Scientist: The target is a bacterial FAS1 domain-containing protein.

Target sequence: MSTLRNLLVLTAGGLIATAPVIAQPQSAAPSRTIVENASATPSLSTLVSAVKAAGLVETLSGPGPFTVFAPADPAFSALPAGTVDTLLKPENKGQLTSVLTYHVVPGRVTAQNLMQQIKTGGGTATLKTVQGAELKASLSGNSVVITDAAGGTATVTTADVQNRNGIVHVIDKVLMPM

Starting minibinder sequence: DLFEEIIRIIRRFFRRFQNMSPEAFERFQKLRFRYMARYLILENSGASDEELREIIEEMEAEFEELLEEAQ

A model of the two together, with the target as the first chain:
Amino acid sequence: MSTLRNLLVLTAGGLIATAPVIAQPQSAAPSRTIVENASATPSLSTLVSAVKAAGLVETLSGPGPFTVFAPADPAFSALPAGTVDTLLKPENKGQLTSVLTYHVVPGRVTAQNLMQQIKTGGGTATLKTVQGAELKASLSGNSVVITDAAGGTATVTTADVQNRNGIVHVIDKVLMPM
Amino acid sequence: DLFEEIIRIIRRFFRRFQNMSPEAFERFQKLRFRYMARYLILENSGASDEELREIIEEMEAEFEELLEEAQ
């Protein structure tokens, strides 16, 4: 009786001791890109349509890393009537691309990174966008607020959505580069 | 200022490419993203002005090459 129990314990212990936890690198890397995750998110459907219309799907599916401030559908609905339809016209692809790339910051910028940068910057952090114009980040209460070049403000409503190639912060207003 | 310089160059080529074929415009957008991301990552890491200028020069050369390919 004790010999069989001891043999089973040794076998189980030996097998467990040799199993490397290979999942630690894999568990830190989400499986879906920003575009894949956004495409599966109903509240980001307008953003996805805009990314497709601008021809940026493959570019934003690249290795990055990227941080995207993603306006939810209500943010697009708050624009003047017909604005989204106008931006989606083929002749406005340059303007659409400018607006979309203004929402993209290189690197993985977490909400914690933003809060640290805001603190270090005396209440404001400056973010250089892939479009070239800057964003300002600040705090309003416990919320991160993004100020665009036009002086408009957007609040981060869902922070730190992890993706294979970056981070998404969902915002409640479309950012305008001017 | 090198940041203003890279933006000025990108803006100049953007105007050239936005009226070309969709394929040429998409290739330009891929290059633009890659070079701007490289520039900003290295700038944030403390790269020298010489290193950053090399990135700008390489970017401009690739844009010119793409223009020649696109006619």

Colleague: Every structure and outcome we discuss is a computed prediction, not a measurement.

Scientist: How would you characterise the binding outcome of R32Q/E43K in the binder?

Colleague: Predicted binding is impaired. These replacements remove a positive charge and reverse a negative one in helix 2. Neither design docks reliably, so contacts cannot explain the difference. The starting design remains the parent, the best so far, on which the next round builds.

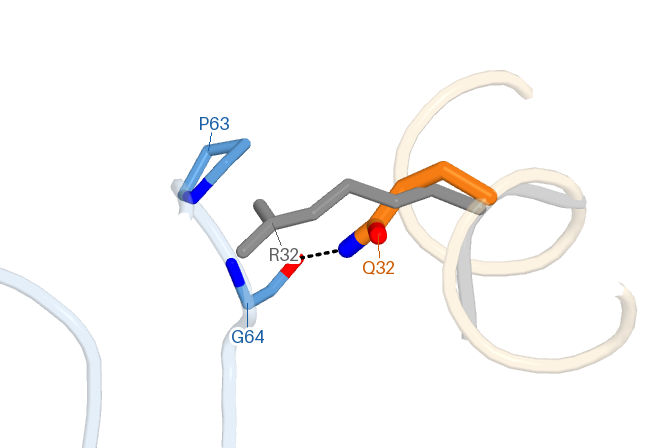
R32Q near target Pro63 and Gly64, with the parent overlaid on the new pose, the old side chain gray, the new one orange and target residues blue. These views use one predicted model apiece and draw its polar contacts as dashes; the text counts only contacts that most of the models share.

Scientist: Is F3D/I7N/K30L good or bad news for binding?

Colleague: Bad news, as modelled. Two hydrophobic side chains in binder helix 1 turn polar, and a lysine in helix 2 becomes leucine. There is still no dependable placement to interpret, and the parent stays.

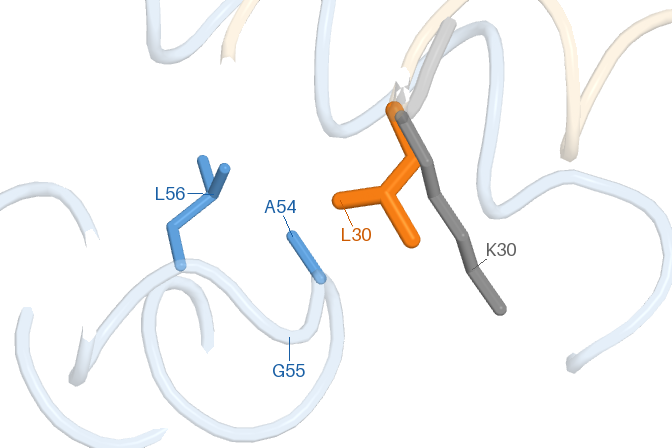
K30L near target Ala54, Gly55 and Leu56, with the parent overlaid on the new pose.

Scientist: Is Q29F/L40W harmful or helpful?

Colleague: Harmful, the prediction suggests. Adding two large aromatic side chains to helix 2 leaves the binder without a settled position on the target, and both replacements are dropped.

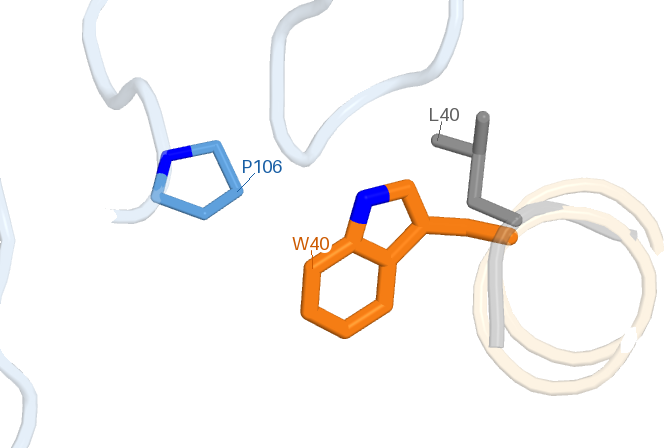
L40W near target Pro106, with the parent overlaid on the new pose.

Scientist: With F14Y/F25L/L40F, does the binder become more or less sticky toward the target?

Colleague: Less sticky, by prediction. Binder helix 1 gains a hydroxyl, while helix 2 loses one aromatic ring and gains another. Docking remains too uncertain to suggest a cause, and the parent is unchanged.

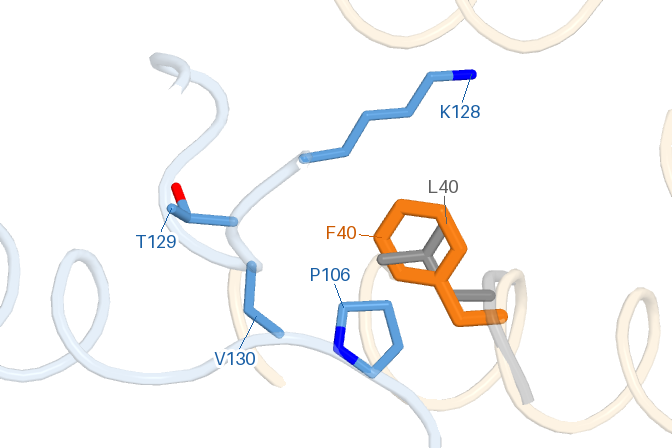
L40F near target Pro106, Lys128 and Val130, with the parent overlaid on the new pose.

Scientist: What happens to affinity when K30R/R32H/F33R is introduced?

Colleague: Computed affinity falls. Binder position 30 stays positive, 32 becomes a mostly neutral histidine, and 33 trades a hydrophobic ring for a charge. Without trustworthy contacts, no replacement can be singled out, and none is kept.

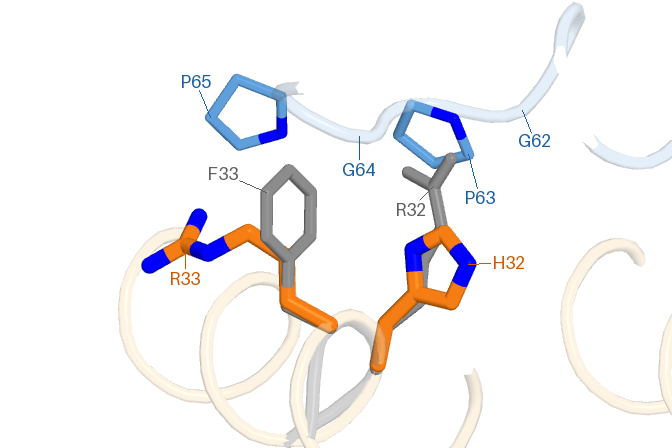
F33R and R32H near target Gly62, Pro63, Gly64 and Pro65, with the parent overlaid on the new pose.

Scientist: Is F14W/K30H/R32A a stronger binder than the parent, or a weaker one?

Colleague: A weaker one, according to the prediction. It enlarges a ring in helix 1 and removes two long, positive side chains from helix 2. How it sits on the target is again unresolved, and the starting design stays.

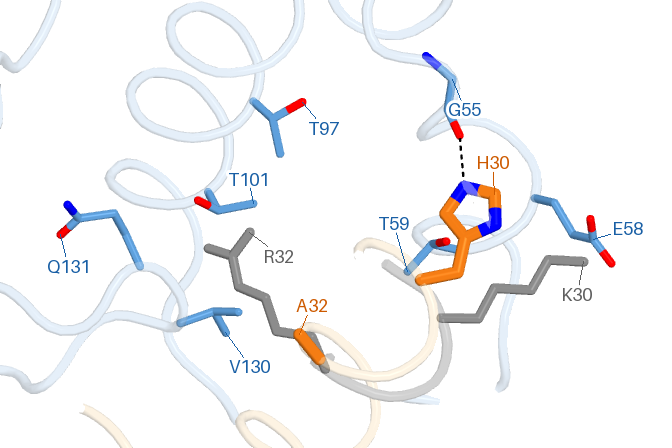
K30H and R32A near target Gly55, Glu58, Thr97, Val130 and Gln131.

Scientist: How would you characterise the outcome of Q29E?

Colleague: Predicted binding is greatly improved. The binder now adopts a well-defined pose, with its Glu29 in helix 2 resting against target Thr97. Glutamate is about the size of glutamine but negative, so charge probably matters, though that contact alone does not explain so large a gain. This becomes the parent.

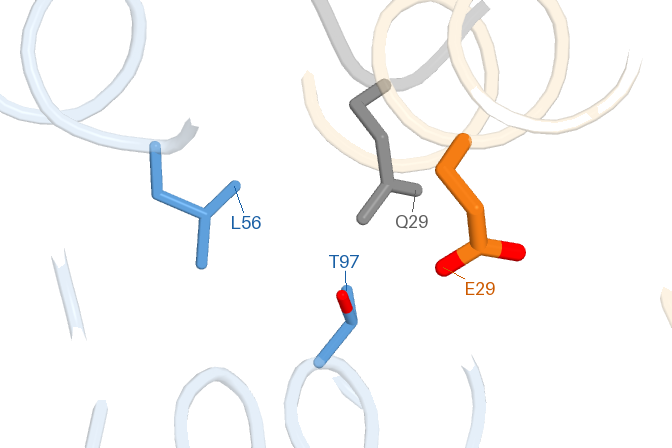
Q29E near target Leu56 and Thr97.

Scientist: Is F3Y good or bad news?

Colleague: Bad news for predicted binding. Like Phe3, binder Tyr3 lies against target Lys128, and it adds a hydrogen bond to the backbone of target Gly132. Meanwhile, binder Arg32 shifts its backbone hydrogen bond from target Val130 to Gln131. The new bond may not repay that rearrangement or the cost of stripping water from the hydroxyl. Phe3 stays.

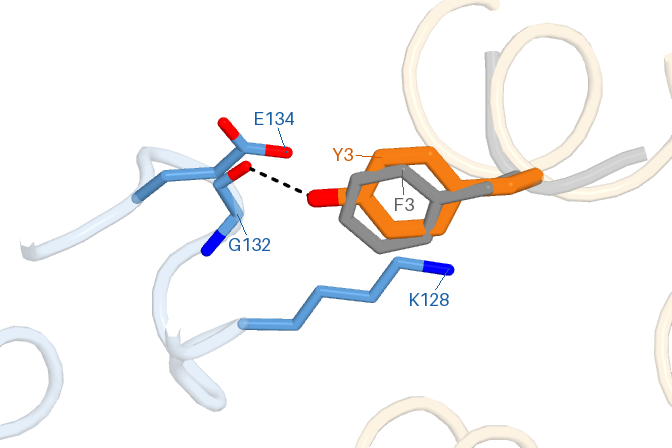
F3Y near target Lys128, Gly132 and Glu134.

Scientist: Is E29F/A37I harmful or helpful?

Colleague: Very harmful, apparently: the prediction no longer places the binder reliably. In the parent, Glu29 meets target Thr97, and Ala37 grazes target Phe66, Pro106 and Val130. Losing the charge or crowding either site could be responsible, and neither replacement is kept.

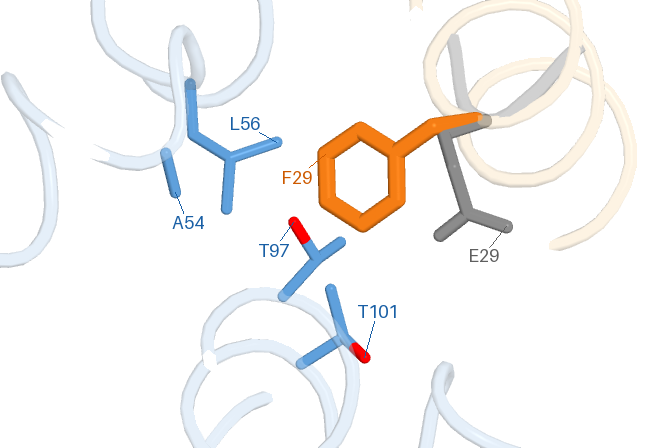
E29F near target Ala54, Leu56, Thr97 and Thr101, with the variant overlaid on the parent's pose.

Scientist: With R32K, does the binder become more or less sticky?

Colleague: About equally sticky, as modelled. Binder Arg32 hydrogen-bonds to the backbone of target Val130, whereas the shorter lysine only brushes target Gln131. Binder Lys30 gains contact with target Gly55, perhaps compensating. The parent keeps Arg32.

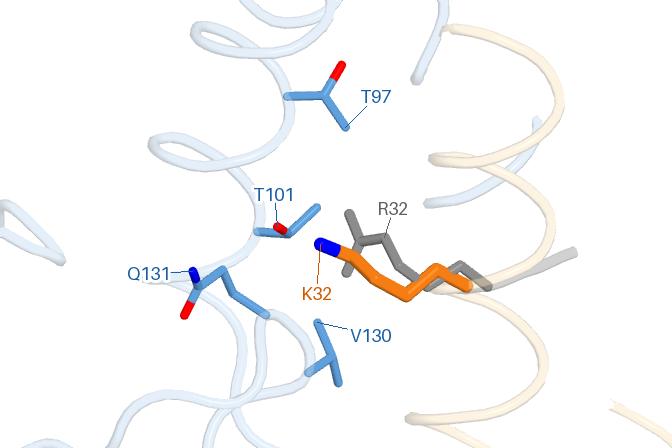
R32K near target Thr97, Thr101, Val130 and Gln131.

Scientist: What happens to affinity with F33L/I41V?

Colleague: Predicted affinity falls sharply, and the docking becomes uncertain. Binder Phe33 nestles among target Thr59, Leu60, Phe66, Thr101, Val104 and Val130, while binder Ile41 touches target Pro106. Smaller side chains probably leave this largely hydrophobic surface underfilled, though the round cannot separate their effects. Both are dropped.

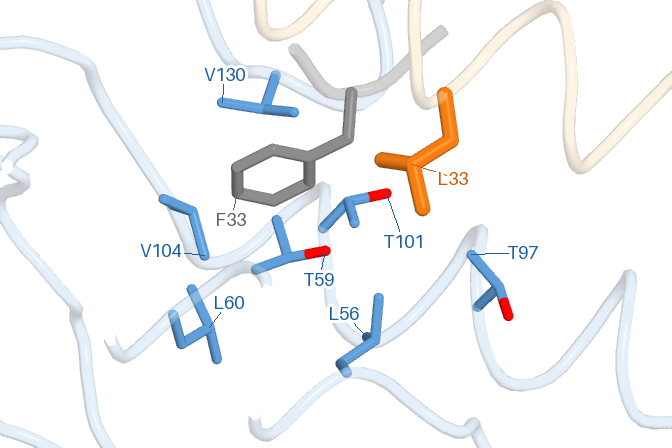
F33L near target Leu56, Thr59, Leu60, Thr101, Val104 and Val130.

Scientist: Is I41Y a stronger binder than the parent, or a weaker one?

Colleague: A much stronger one, by prediction. Binder Ile41 reaches only target Pro106, whereas Tyr41 spans target Pro65, Pro106 and Gly107. Aromatic rings fit well against prolines and exposed glycine backbone, which plausibly explains the gain. I41Y joins Q29E in the parent.

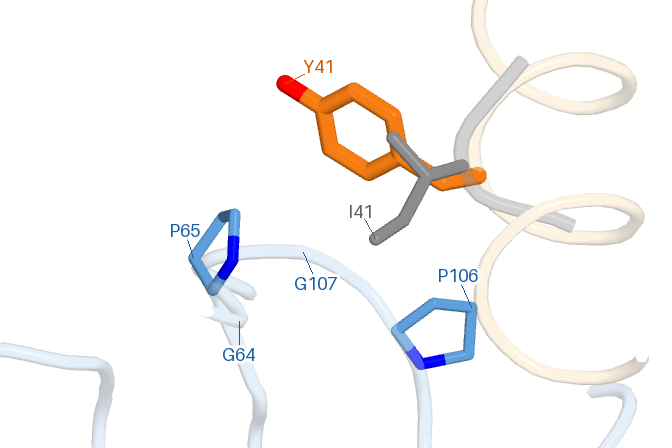
I41Y near target Gly64, Pro65, Pro106 and Gly107.

Scientist: How would you characterise R32K on this parent?

Colleague: Computed binding is impaired. Binder Arg32 hydrogen-bonds to the backbone of target Val130; lysine instead leans on target Gln131 and bonds to its backbone. The same replacement is neutral on the previous parent, so its effect seems to depend on context. Arg32 stays.

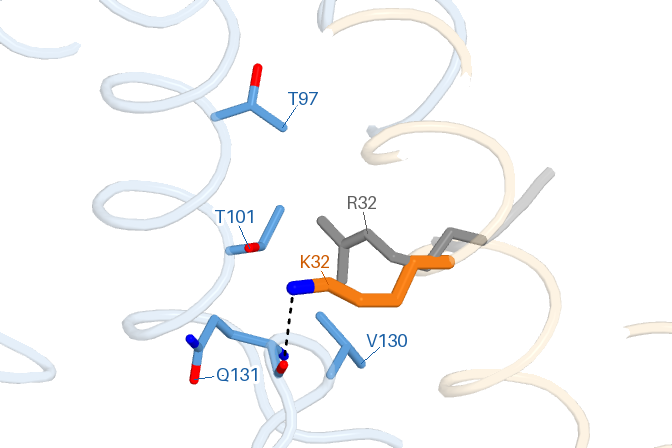
R32K near target Thr97, Thr101, Val130 and Gln131.

Scientist: Is K30L good or bad news?

Colleague: Very bad news for predicted binding. Binder Lys30 forms a salt bridge with target Glu58, which uncharged leucine cannot make, and the variant has no dependable pose. Losing that pairing with nothing to offset it may be the cause. The parent stands.

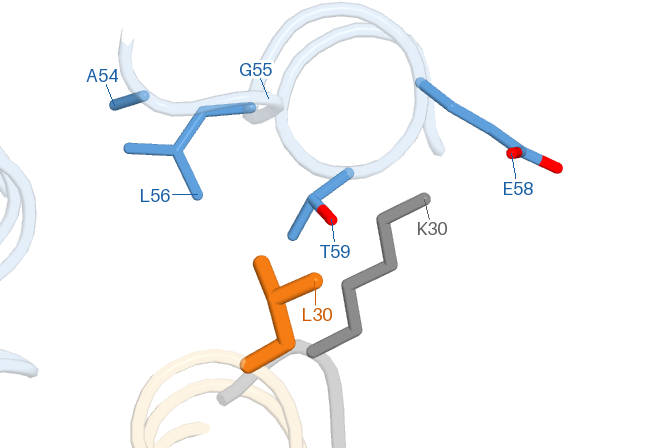
K30L near target Ala54, Gly55, Leu56, Glu58 and Thr59.

Scientist: Is A37N harmful or helpful?

Colleague: Harmful, as modelled. Binder Ala37, in helix 2, only grazes target Phe66, Pro106 and Val130, whereas Asn37 presses against them. A larger side chain may crowd this spot, and a polar amide is probably costly to bury among hydrophobic groups. The parent keeps Ala37.

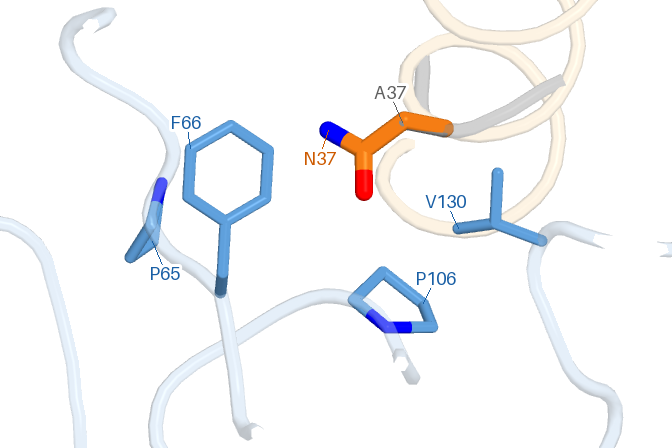
A37N near target Pro65, Phe66, Pro106 and Val130.

Scientist: With F3Y/E26Y/K30L, does the binder become more or less sticky?

Colleague: Stickier, the prediction suggests. Binder position 26 loses glutamate's salt bridge with target Lys93, but Tyr26 lies against target Ala54, Lys93 and Gly94 and hydrogen-bonds to the Ala54 backbone. Binder Leu30 gives up the bridge to target Glu58 and only skims target Leu56 and Thr97. Binder Tyr3 stays against target Lys128, trading packing on target Gly132 for hydrogen bonds to that residue's backbone and to target Glu134.

Elsewhere, binder Pro22 meets target Glu91, binder Glu29 adds target Gly94 and Ser98, and binder Arg32 loses its bond to target Val130. Since F3Y and K30L each hurt alone, Tyr26 may be what makes the combination work, but no round isolates it. All three enter the parent.

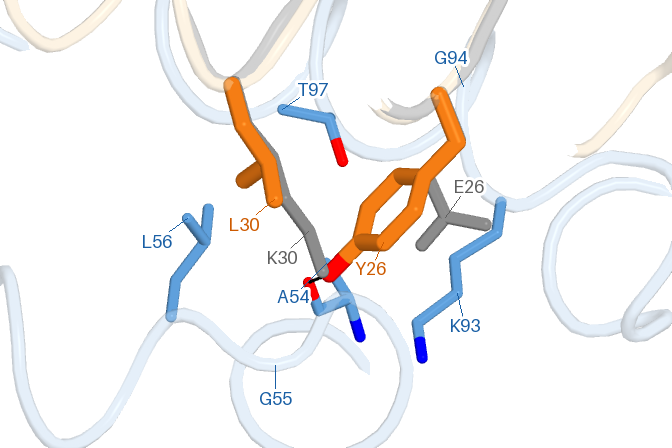
E26Y and K30L near target Ala54, Leu56, Lys93, Gly94 and Thr97, with the parent overlaid on the new pose.

Scientist: What happens to affinity with R32N/F33Y/L42I?

Colleague: Predicted affinity falls steeply. Binder Asn32 keeps the backbone hydrogen bond to target Gln131 but loses arginine's packing there. Binder Tyr33 retains target Thr59, Thr101 and Val130 but loses Leu56, perhaps because its hydroxyl suits that hydrophobic patch poorly. Binder position 42 makes no lasting contact either way. The blame cannot be divided, and the parent stays.

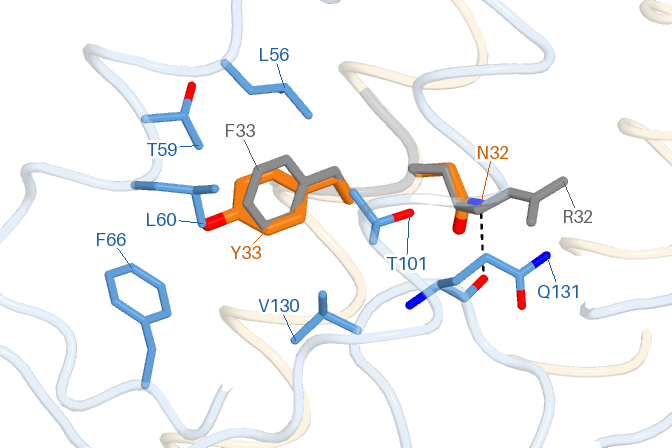
F33Y and R32N near target Leu56, Thr59, Thr101, Val130 and Gln131.

Scientist: Is R32K/E65R a stronger binder than the parent, or a weaker one?

Colleague: A stronger one, as computed. Binder Lys32 keeps arginine's packing and backbone hydrogen bond at target Gln131, while position 65 in binder helix 3 has no steady contact before or after. Binder Tyr26 gains target Thr97, and binder Met36 loses target Gly132. These shifts do not clearly explain the gain, but both replacements are kept.

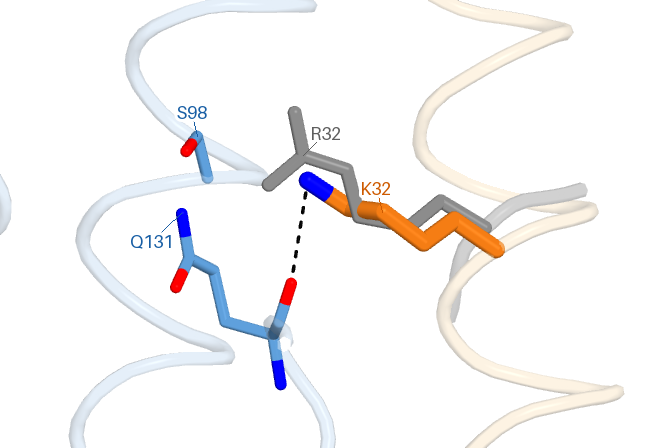
R32K near target Ser98 and Gln131.

Scientist: Which design is best overall?

Colleague: The one carrying F3Y/E26Y/Q29E/K30L/R32K/I41Y/E65R, predicted to bind far better than the start, with a well-defined interface.

Final sequence: DLYEEIIRIIRRFFRRFQNMSPEAFYRFELLKFRYMARYLYLENSGASDEELREIIEEMEAEFERLLEEAQ

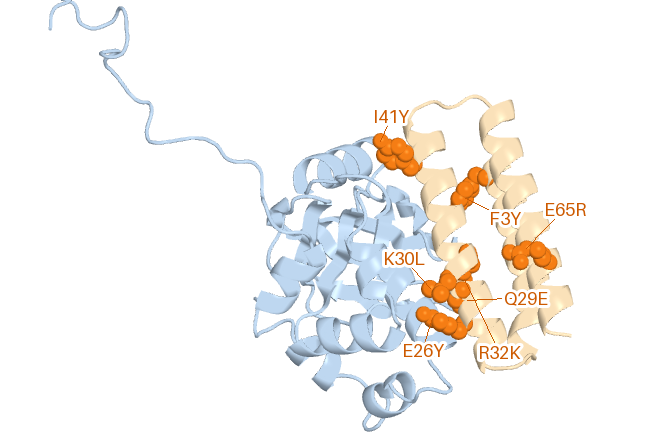
The whole final complex, with the target pale blue, the binder pale orange and side chains that differ from the start as orange spheres.

Scientist: What does this target want from a binder?

Colleague: The predictions favor an interface carried by binder helix 2, with Phe33 against target Leu56, Thr59, Leu60, Phe66, Thr101 and Val130. Hydrophobic Met36 and Leu40 on the binder extend that packing, and its Glu43 pairs with target Lys128. The clearest single gains come from glutamate at binder position 29 and tyrosine at 41, although Tyr41 is not among the final design's firm contacts. In combination, the predictions also favor tyrosines at 3 and 26, which both pack and hydrogen-bond, and a long, positive side chain at 32 reaching target Gln131.

They disfavor a polar amide at binder position 37 and losing Lys30 without compensating contacts. Replacing Phe33 or putting an aromatic ring at 29 also looks risky, though that evidence comes only from combined replacements.